# Substitutions in a minibinder against an HTH cro/C1-type protein

The target is a protein containing a cro/C1-type helix-turn-helix (HTH) domain, and the sequence here may be just one domain of it. The site is mostly helical, with hydrophobic side chains exposed among charged and polar ones.

Target: MIKNNIEVDVKVKCIEHGLTQAQLAEAIGTTGQYVNRIIKKQDGVVNKTFVQMLEVLGYDIELTYVKREG

Starting binder, 93 residues: GLRVLREKLDKLSSSARRAVERIARLVGQFMRDAGEEIDESEVLDVEVYSSGAVTIRSTKRNTSATVSKSQLARIGAGKSAREAVLAAIALVQ

Here is the predicted structure of the unmutated complex.
Amino acid sequence: MIKNNIEVDVKVKCIEHGLTQAQLAEAIGTTGQYVNRIIKKQDGVVNKTFVQMLEVLGYDIELTYVKREG
Amino acid sequence: GLRVLREKLDKLSSSARRAVERIARLVGQFMRDAGEEIDESEVLDVEVYSSGAVTIRSTKRNTSATVSKSQLARIGAGKSAREAVLAAIALVQ
Repeated sequence: MIKNNIEVDVKVKCIEHGLTQAQLAEAIGTTGQYVNRIIKKQDGVVNKTFVQMLEVLGYDIELTYVKREG
Repeated sequence: GLRVLREKLDKLSSSARRAVERIARLVGQFMRDAGEEIDESEVLDVEVYSSGAVTIRSTKRNTSATVSKSQLARIGAGKSAREAVLAAIALVQ
């Protein structure tokens, strides 16, 4: 499985950067509703079959977010 | 953001009030992100326990989130975005 709650991760990052989810969506040329839908689905961010392959091999996935060099 | 019943807010400590208000603002933001229009009649209710914990409720949605005294202090100080987000997500379900 993916150990992260991706929806929570994104919402927290928005708060930390002083952005709403709608503003983030606008910056990448989409809607807040679409972004919300993507982050709520496990297979909206990480391919479901890939997750299943790793689970069979005895691994879970944890996403790490690395701050970009500014 | 969603309104919190005013008379219930007056019973909260300063830090708990700030925390509840922050969570209510997030609830409104998350409803809008989900494509919902905020109903002017939808308000959040608050119950304070002797422990200092607070339960926030949306009667319209039949949802609640209970926040401990220490969580309220952190959230009210502008810390612990994750705890505030988790409470708000619980309320918008």

From binder helix 2, L26, F30 and D33 rest on target I15, K11 and Q21, respectively. From helix 4, R82, V85 and I89 cover target E7, V8, K11 and V12, and R82 forms a salt bridge with target D9.

All structures and effects here come from comparing computed models, not from measurement. Each design is made from the best so far, the parent, and judged against it.

## D33Q/G35H/A81Y/I89K

Binder D33 lies against target Q21 and I89 against E7 and K11, while G35 grazes Q33 and A81 grazes V12 and I15. Our calculations indicate that these substitutions strongly disfavor complex formation. No reliable pose emerges. A lysine beside target K11 may be repelled, but that change is not isolated.

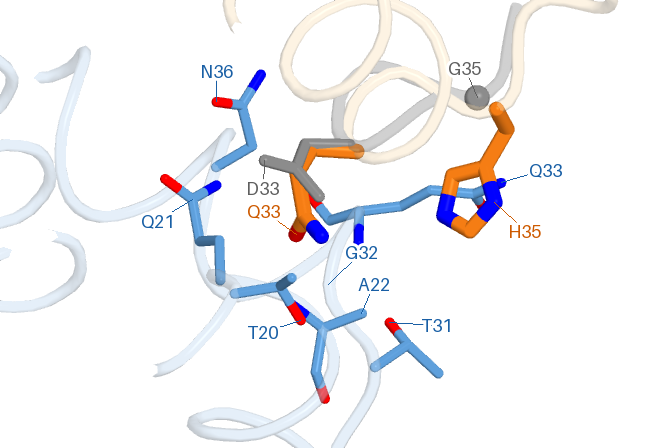
D33Q and G35H on the parent's pose near target Q21 and Q33, with old side chains gray, new ones orange and target residues blue. Throughout, dashed lines are the polar contacts of just the one model drawn; the discussion ignores those that don't recur across predictions.

## L26W/F30I/D33E/A81E

This design alters the helix 2 contacts with target I15, K11 and Q21, along with the lightly engaged A81. Predicted binding strength shrinks sharply. The binder has no trustworthy placement, perhaps because three packing residues change shape at once.

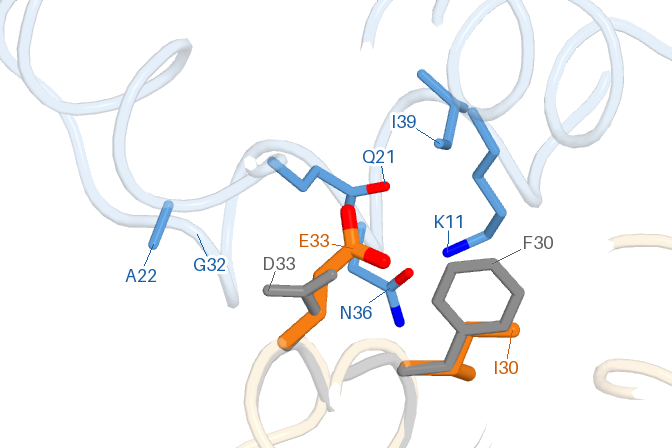
D33E and F30I on the parent's pose, near target K11 and Q21.

## F30L

Binder F30 lies against target K11. With leucine there, the modelled hold on the target loosens. The pose becomes uncertain, suggesting that a broad ring supports the lysine's aliphatic stem better than a branched side chain does.

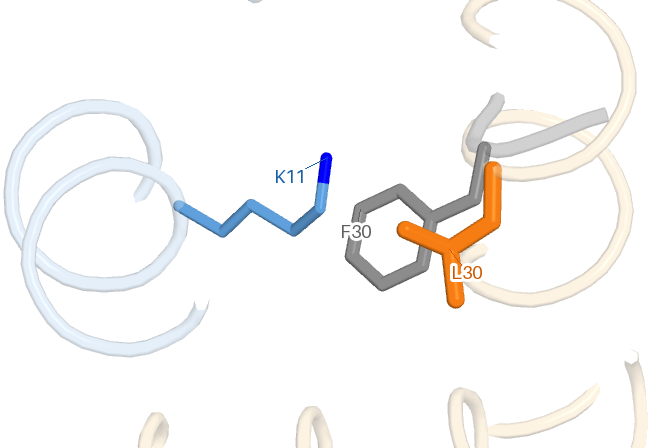
F30L beside target K11.

## I89V

Binder I89 touches target E7 and K11, and valine is one carbon smaller. The mutant is expected to bind about as well as the parent. V89 keeps both contacts, so the extra carbon seems dispensable, but the substitution is not kept.

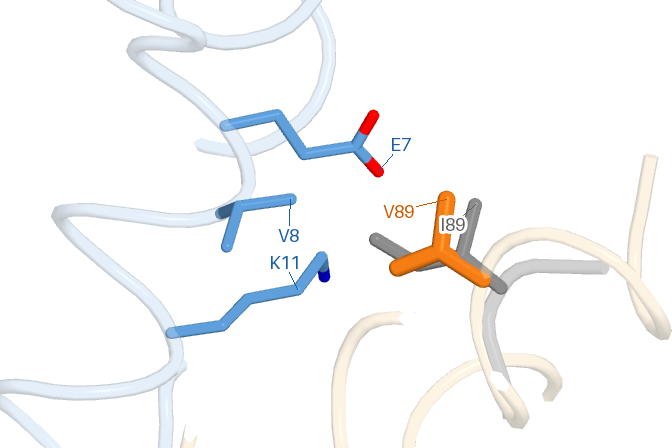
I89V with target E7, V8 and K11.

## F30L/D33L/R82E/L86V

Binder F30 and D33 meet target K11 and Q21, R82 covers V8 and V12 while pairing with D9, and L86 brushes V8. The binder bearing these substitutions is predicted to engage far less tightly than the parent. It finds no convincing pose. F30L is already unfavorable alone, and R82E probably adds repulsion from target D9.

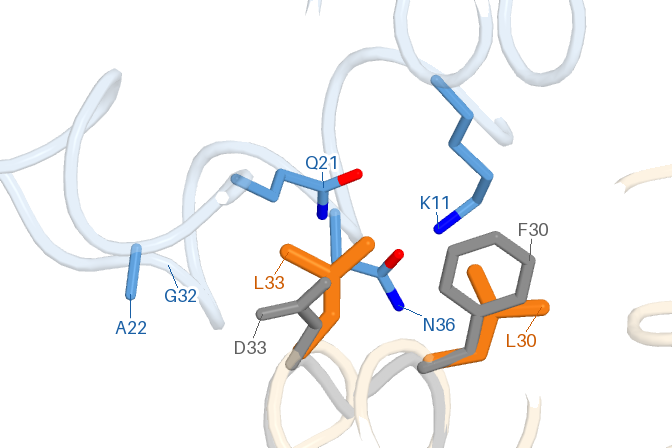
D33L and F30L on the parent's pose, near target K11 and Q21.

## F30Q/D33S/G35L/L86H

Here the contacts of binder F30 and D33 with target K11 and Q21 change, as do the glancing ones of G35 with Q33 and L86 with V8. Our calculations indicate that complex formation is heavily disfavored. The placement is unreliable, and losing the ring at 30 is one plausible cause.

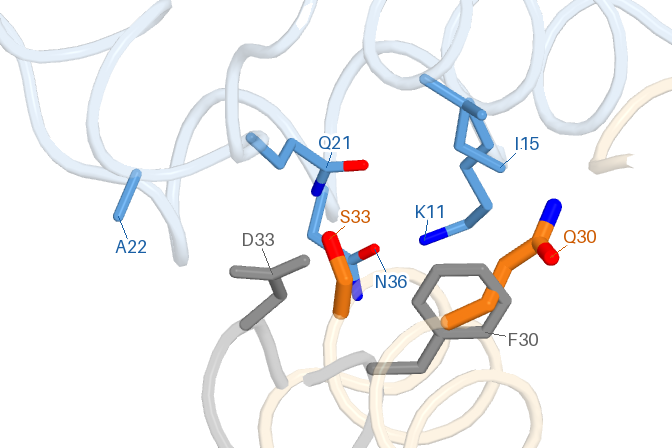
D33S and F30Q on the parent's pose, near target K11, I15 and Q21.

## L26A/A81R/R82N/L86V

Binder L26 rests on target I15, R82 pairs with D9, and A81 and L86 skim the V8, V12 and I15 patch. For this variant, computed binding strength falls steeply. There is no dependable pose to inspect, though asparagine can neither form the salt bridge nor match arginine's reach, which may contribute.

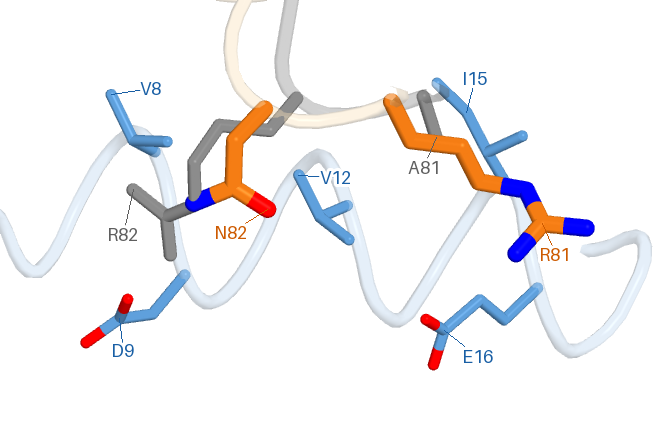
A81R and R82N with target V8, D9, V12 and I15.

## A81Y

Binder A81 only just reaches target V12 and I15. With tyrosine, the predicted hold is essentially unchanged. Y81 lies across target V12, I15 and E16, so extra contact here does not necessarily help. The parent stays.

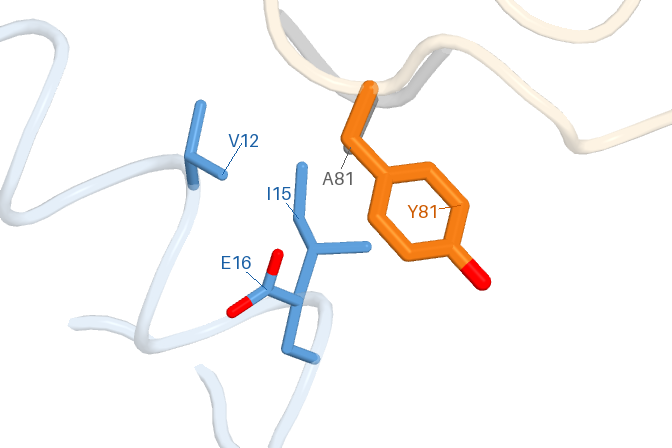
A81Y with target V12, I15 and E16.

## E37P/S41D/A81N/L86E

Binder loop residues E37 and S41 make no lasting target contact, while A81 skims target V12 and I15, and L86 skims V8. This mutant is expected to bind more avidly than the parent, and all four substitutions carry forward.

N81 now meets target I15, and E86 and I89 both meet V8, while binder L26 leaves I15. Helix 4 may be seating more closely, and proline may stiffen the loop, but no single substitution can take the credit.

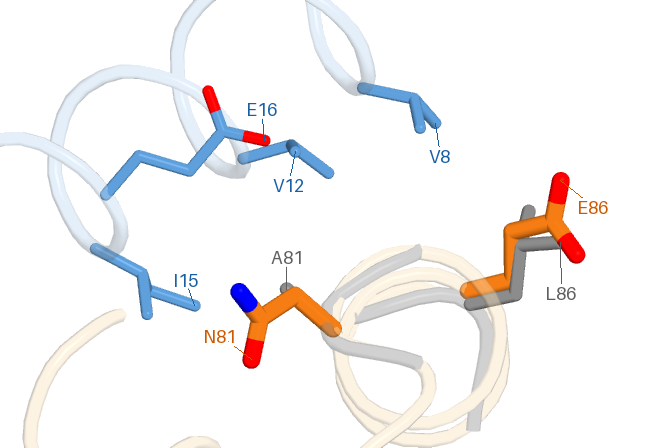
A81N and L86E with target V8, V12 and I15.

## A34M

Binder A34, on helix 2, grazes target Q33 and N36. The binder bearing methionine is predicted to engage about as tightly as the parent. Despite its length, M34 still only grazes the same pair, and the parent is retained.

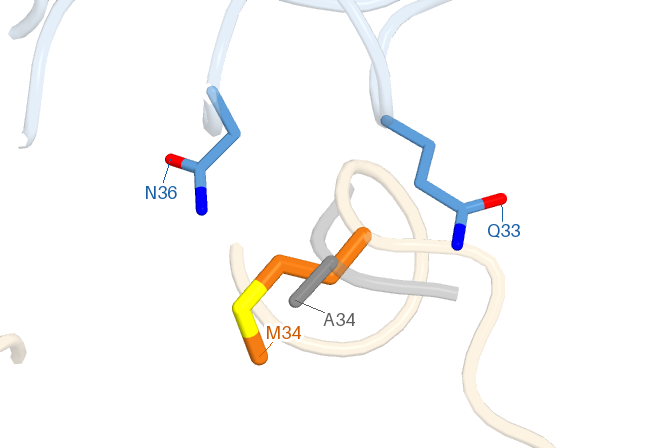
A34M beside target Q33 and N36.

## R3I/S13V/F30D/E86R

Binder R3 and S13 sit in loops without steady target contacts, whereas F30 touches target K11 and E86 touches V8. Our calculations indicate that this set greatly disfavors complex formation. No credible pose remains. Aspartate could in principle pair with K11, but charge may be a poor replacement for the ring's surface.

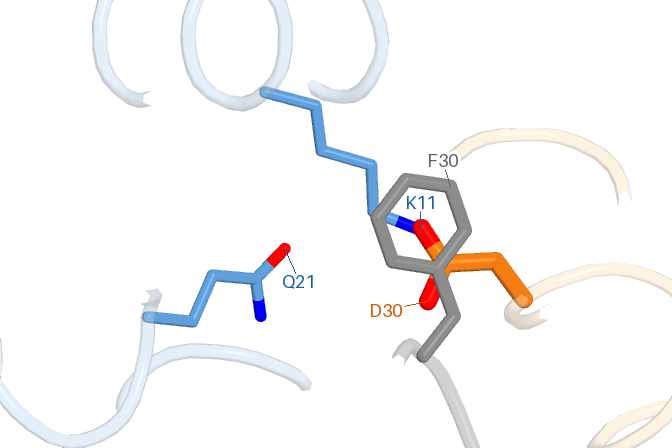
F30D with target K11 and Q21.

## G28A/A34M/A53S/Q93Y

Binder G28 in helix 2, A53 in strand 2 and the terminal Q93 have no stable target partners, and A34 brushes target Q33 and N36. For this variant, predicted binding strength grows, and it becomes the parent.

Y93 hydrogen bonds to target E7 and N36 and lies against E7 and K40. M34 now rests on target N36, and binder D33 gains a hydrogen bond to the Q21 backbone. Tyrosine is a likely contributor, since its ring and hydroxyl suit long polar side chains, but it is never tested alone. A34M was neutral by itself, so any benefit from it presumably depends on the other changes.

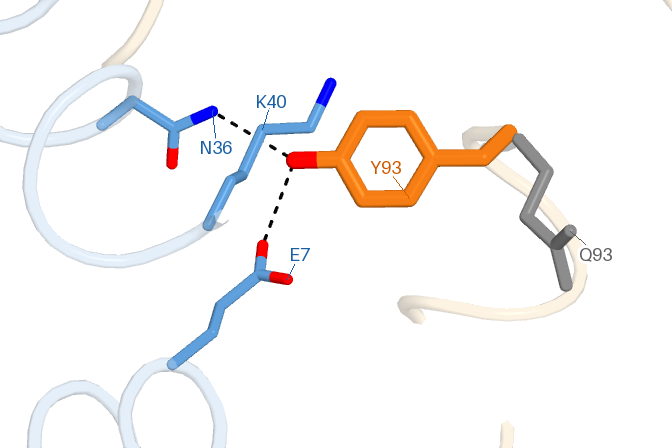
Q93Y with target E7, N36 and K40.

## D33L

In this parent, binder D33 touches target Q21 and hydrogen bonds to the backbone of Q21 and A22. With leucine, the computed hold loosens. L33 contacts target Q21, G32 and N36, but its side chain cannot hydrogen bond. Binder Q29 also loses target T20, and M34 loses N36. The carboxylate probably keeps this part of helix 2 in register.

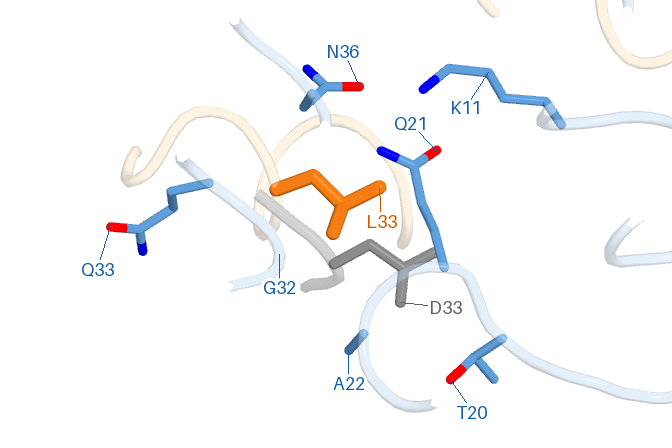
D33L with target Q21, A22, G32 and N36.

## M31R

Binder M31 is in helix 2 and makes no persistent target contact. The mutant is expected to bind more avidly than the parent, and R31 carries forward. Arginine has no steady target partner either, although binder D33 now also lies against target A22. The effect may be indirect, and the contacts do not really explain it.

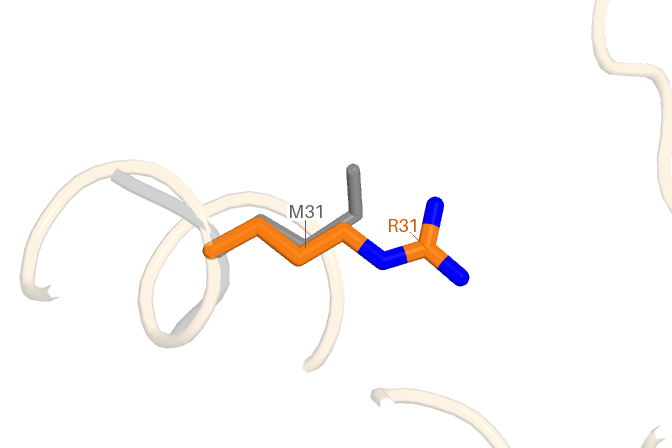
M31R, with no target residue close enough to draw.

## F30W

Binder F30 still rests on target K11. The binder bearing tryptophan is modelled to engage about as tightly as the parent, which stays. W30 keeps the K11 contact and binder L26 regains target I15, but D33 loses its hydrogen bond to A22. Either aromatic ring appears to serve.

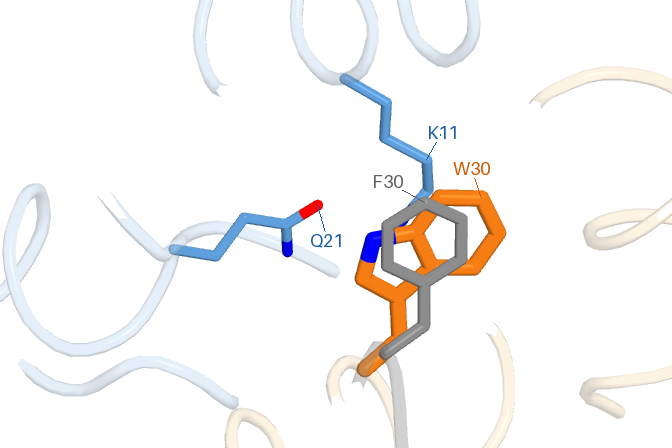
F30W with target K11 and Q21.

## S13Q/A16L/N81A/E86Q

Binder S13 and A16 lack steady target contacts, N81 now only skims target V12, I15 and E16, and E86 touches V8. Our calculations indicate that the combination strongly disfavors complex formation. Without a reliable pose, the cause is unclear. Altering 81 and 86 may undo an earlier gain, or the bulkier L16 may disturb helix 2.

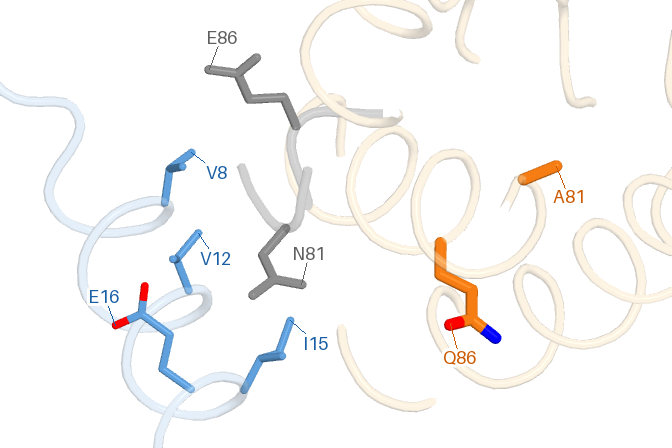
N81A and E86Q on the parent's pose, near target V8, V12 and I15.

## Q29E/F30N/Q71L/N81S

Binder Q29 meets target T20, F30 meets K11, and N81 brushes V12, I15 and E16. Q71, in helix 3, has no regular target partner. For this variant, predicted binding strength drops sharply.

N30 touches and hydrogen bonds to target K11, and S81 meets I15. However, E29 leaves T20, and binder D33 loses both backbone hydrogen bonds and its packing against A22. The new bond apparently cannot offset the losses along helix 2.

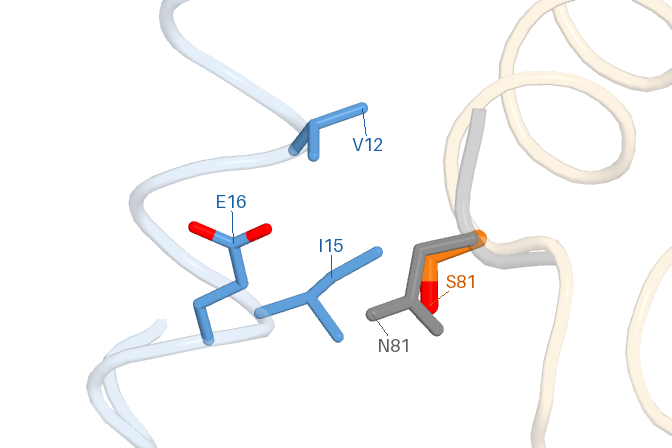
N81S with target V12, I15 and E16.

## The final design and what the target wants

The best design is the one completed by M31R. It carries G28A/M31R/A34M/E37P/S41D/A53S/A81N/L86E/Q93Y and is predicted to bind far better than the start, with a confidently modelled interface.

Final binder: GLRVLREKLDKLSSSARRAVERIARLVAQFRRDMGEPIDEDEVLDVEVYSSGSVTIRSTKRNTSATVSKSQLARIGAGKSNREAVEAAIALVY

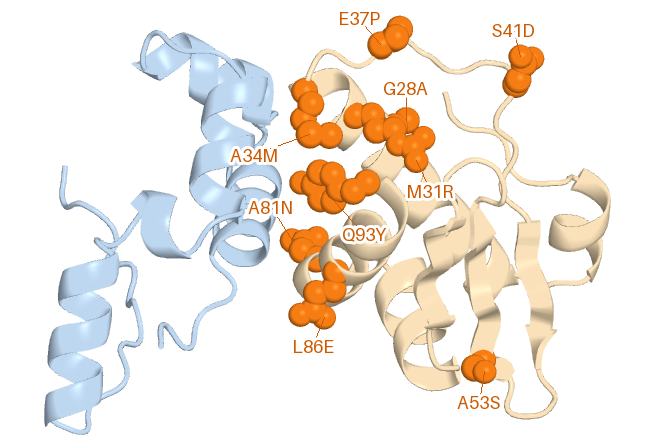
The final complex, with the target pale blue, the binder pale orange and side chains that differ from the start as orange spheres.

On helix 2, the predictions favor an aromatic residue at 30 against target K11 and an aspartate at 33 bonded to the backbone of target Q21 and A22. Single substitutions support both, as well as arginine at 31. Flanking them, Q29 rests on target T20, while M34 rests on N36 and makes a backbone hydrogen bond to Q33.

On helix 4, the favored design covers target V8, V12 and K11 with V85, a branched hydrophobic residue at 89 and the long side chains of R82 and E86, with R82 also paired to D9. Terminal Y93 extends the interface to target E7, N36 and K40. The evidence for 82, 86 and 93 comes only from combined substitutions, and V85 is never varied.

The predictions argue against leucine at 30 or 33, and every design lacking the ring at 30 or the arginine at 82 fares worse than its parent. Added bulk alone, at 34 or 81, brings no predicted gain.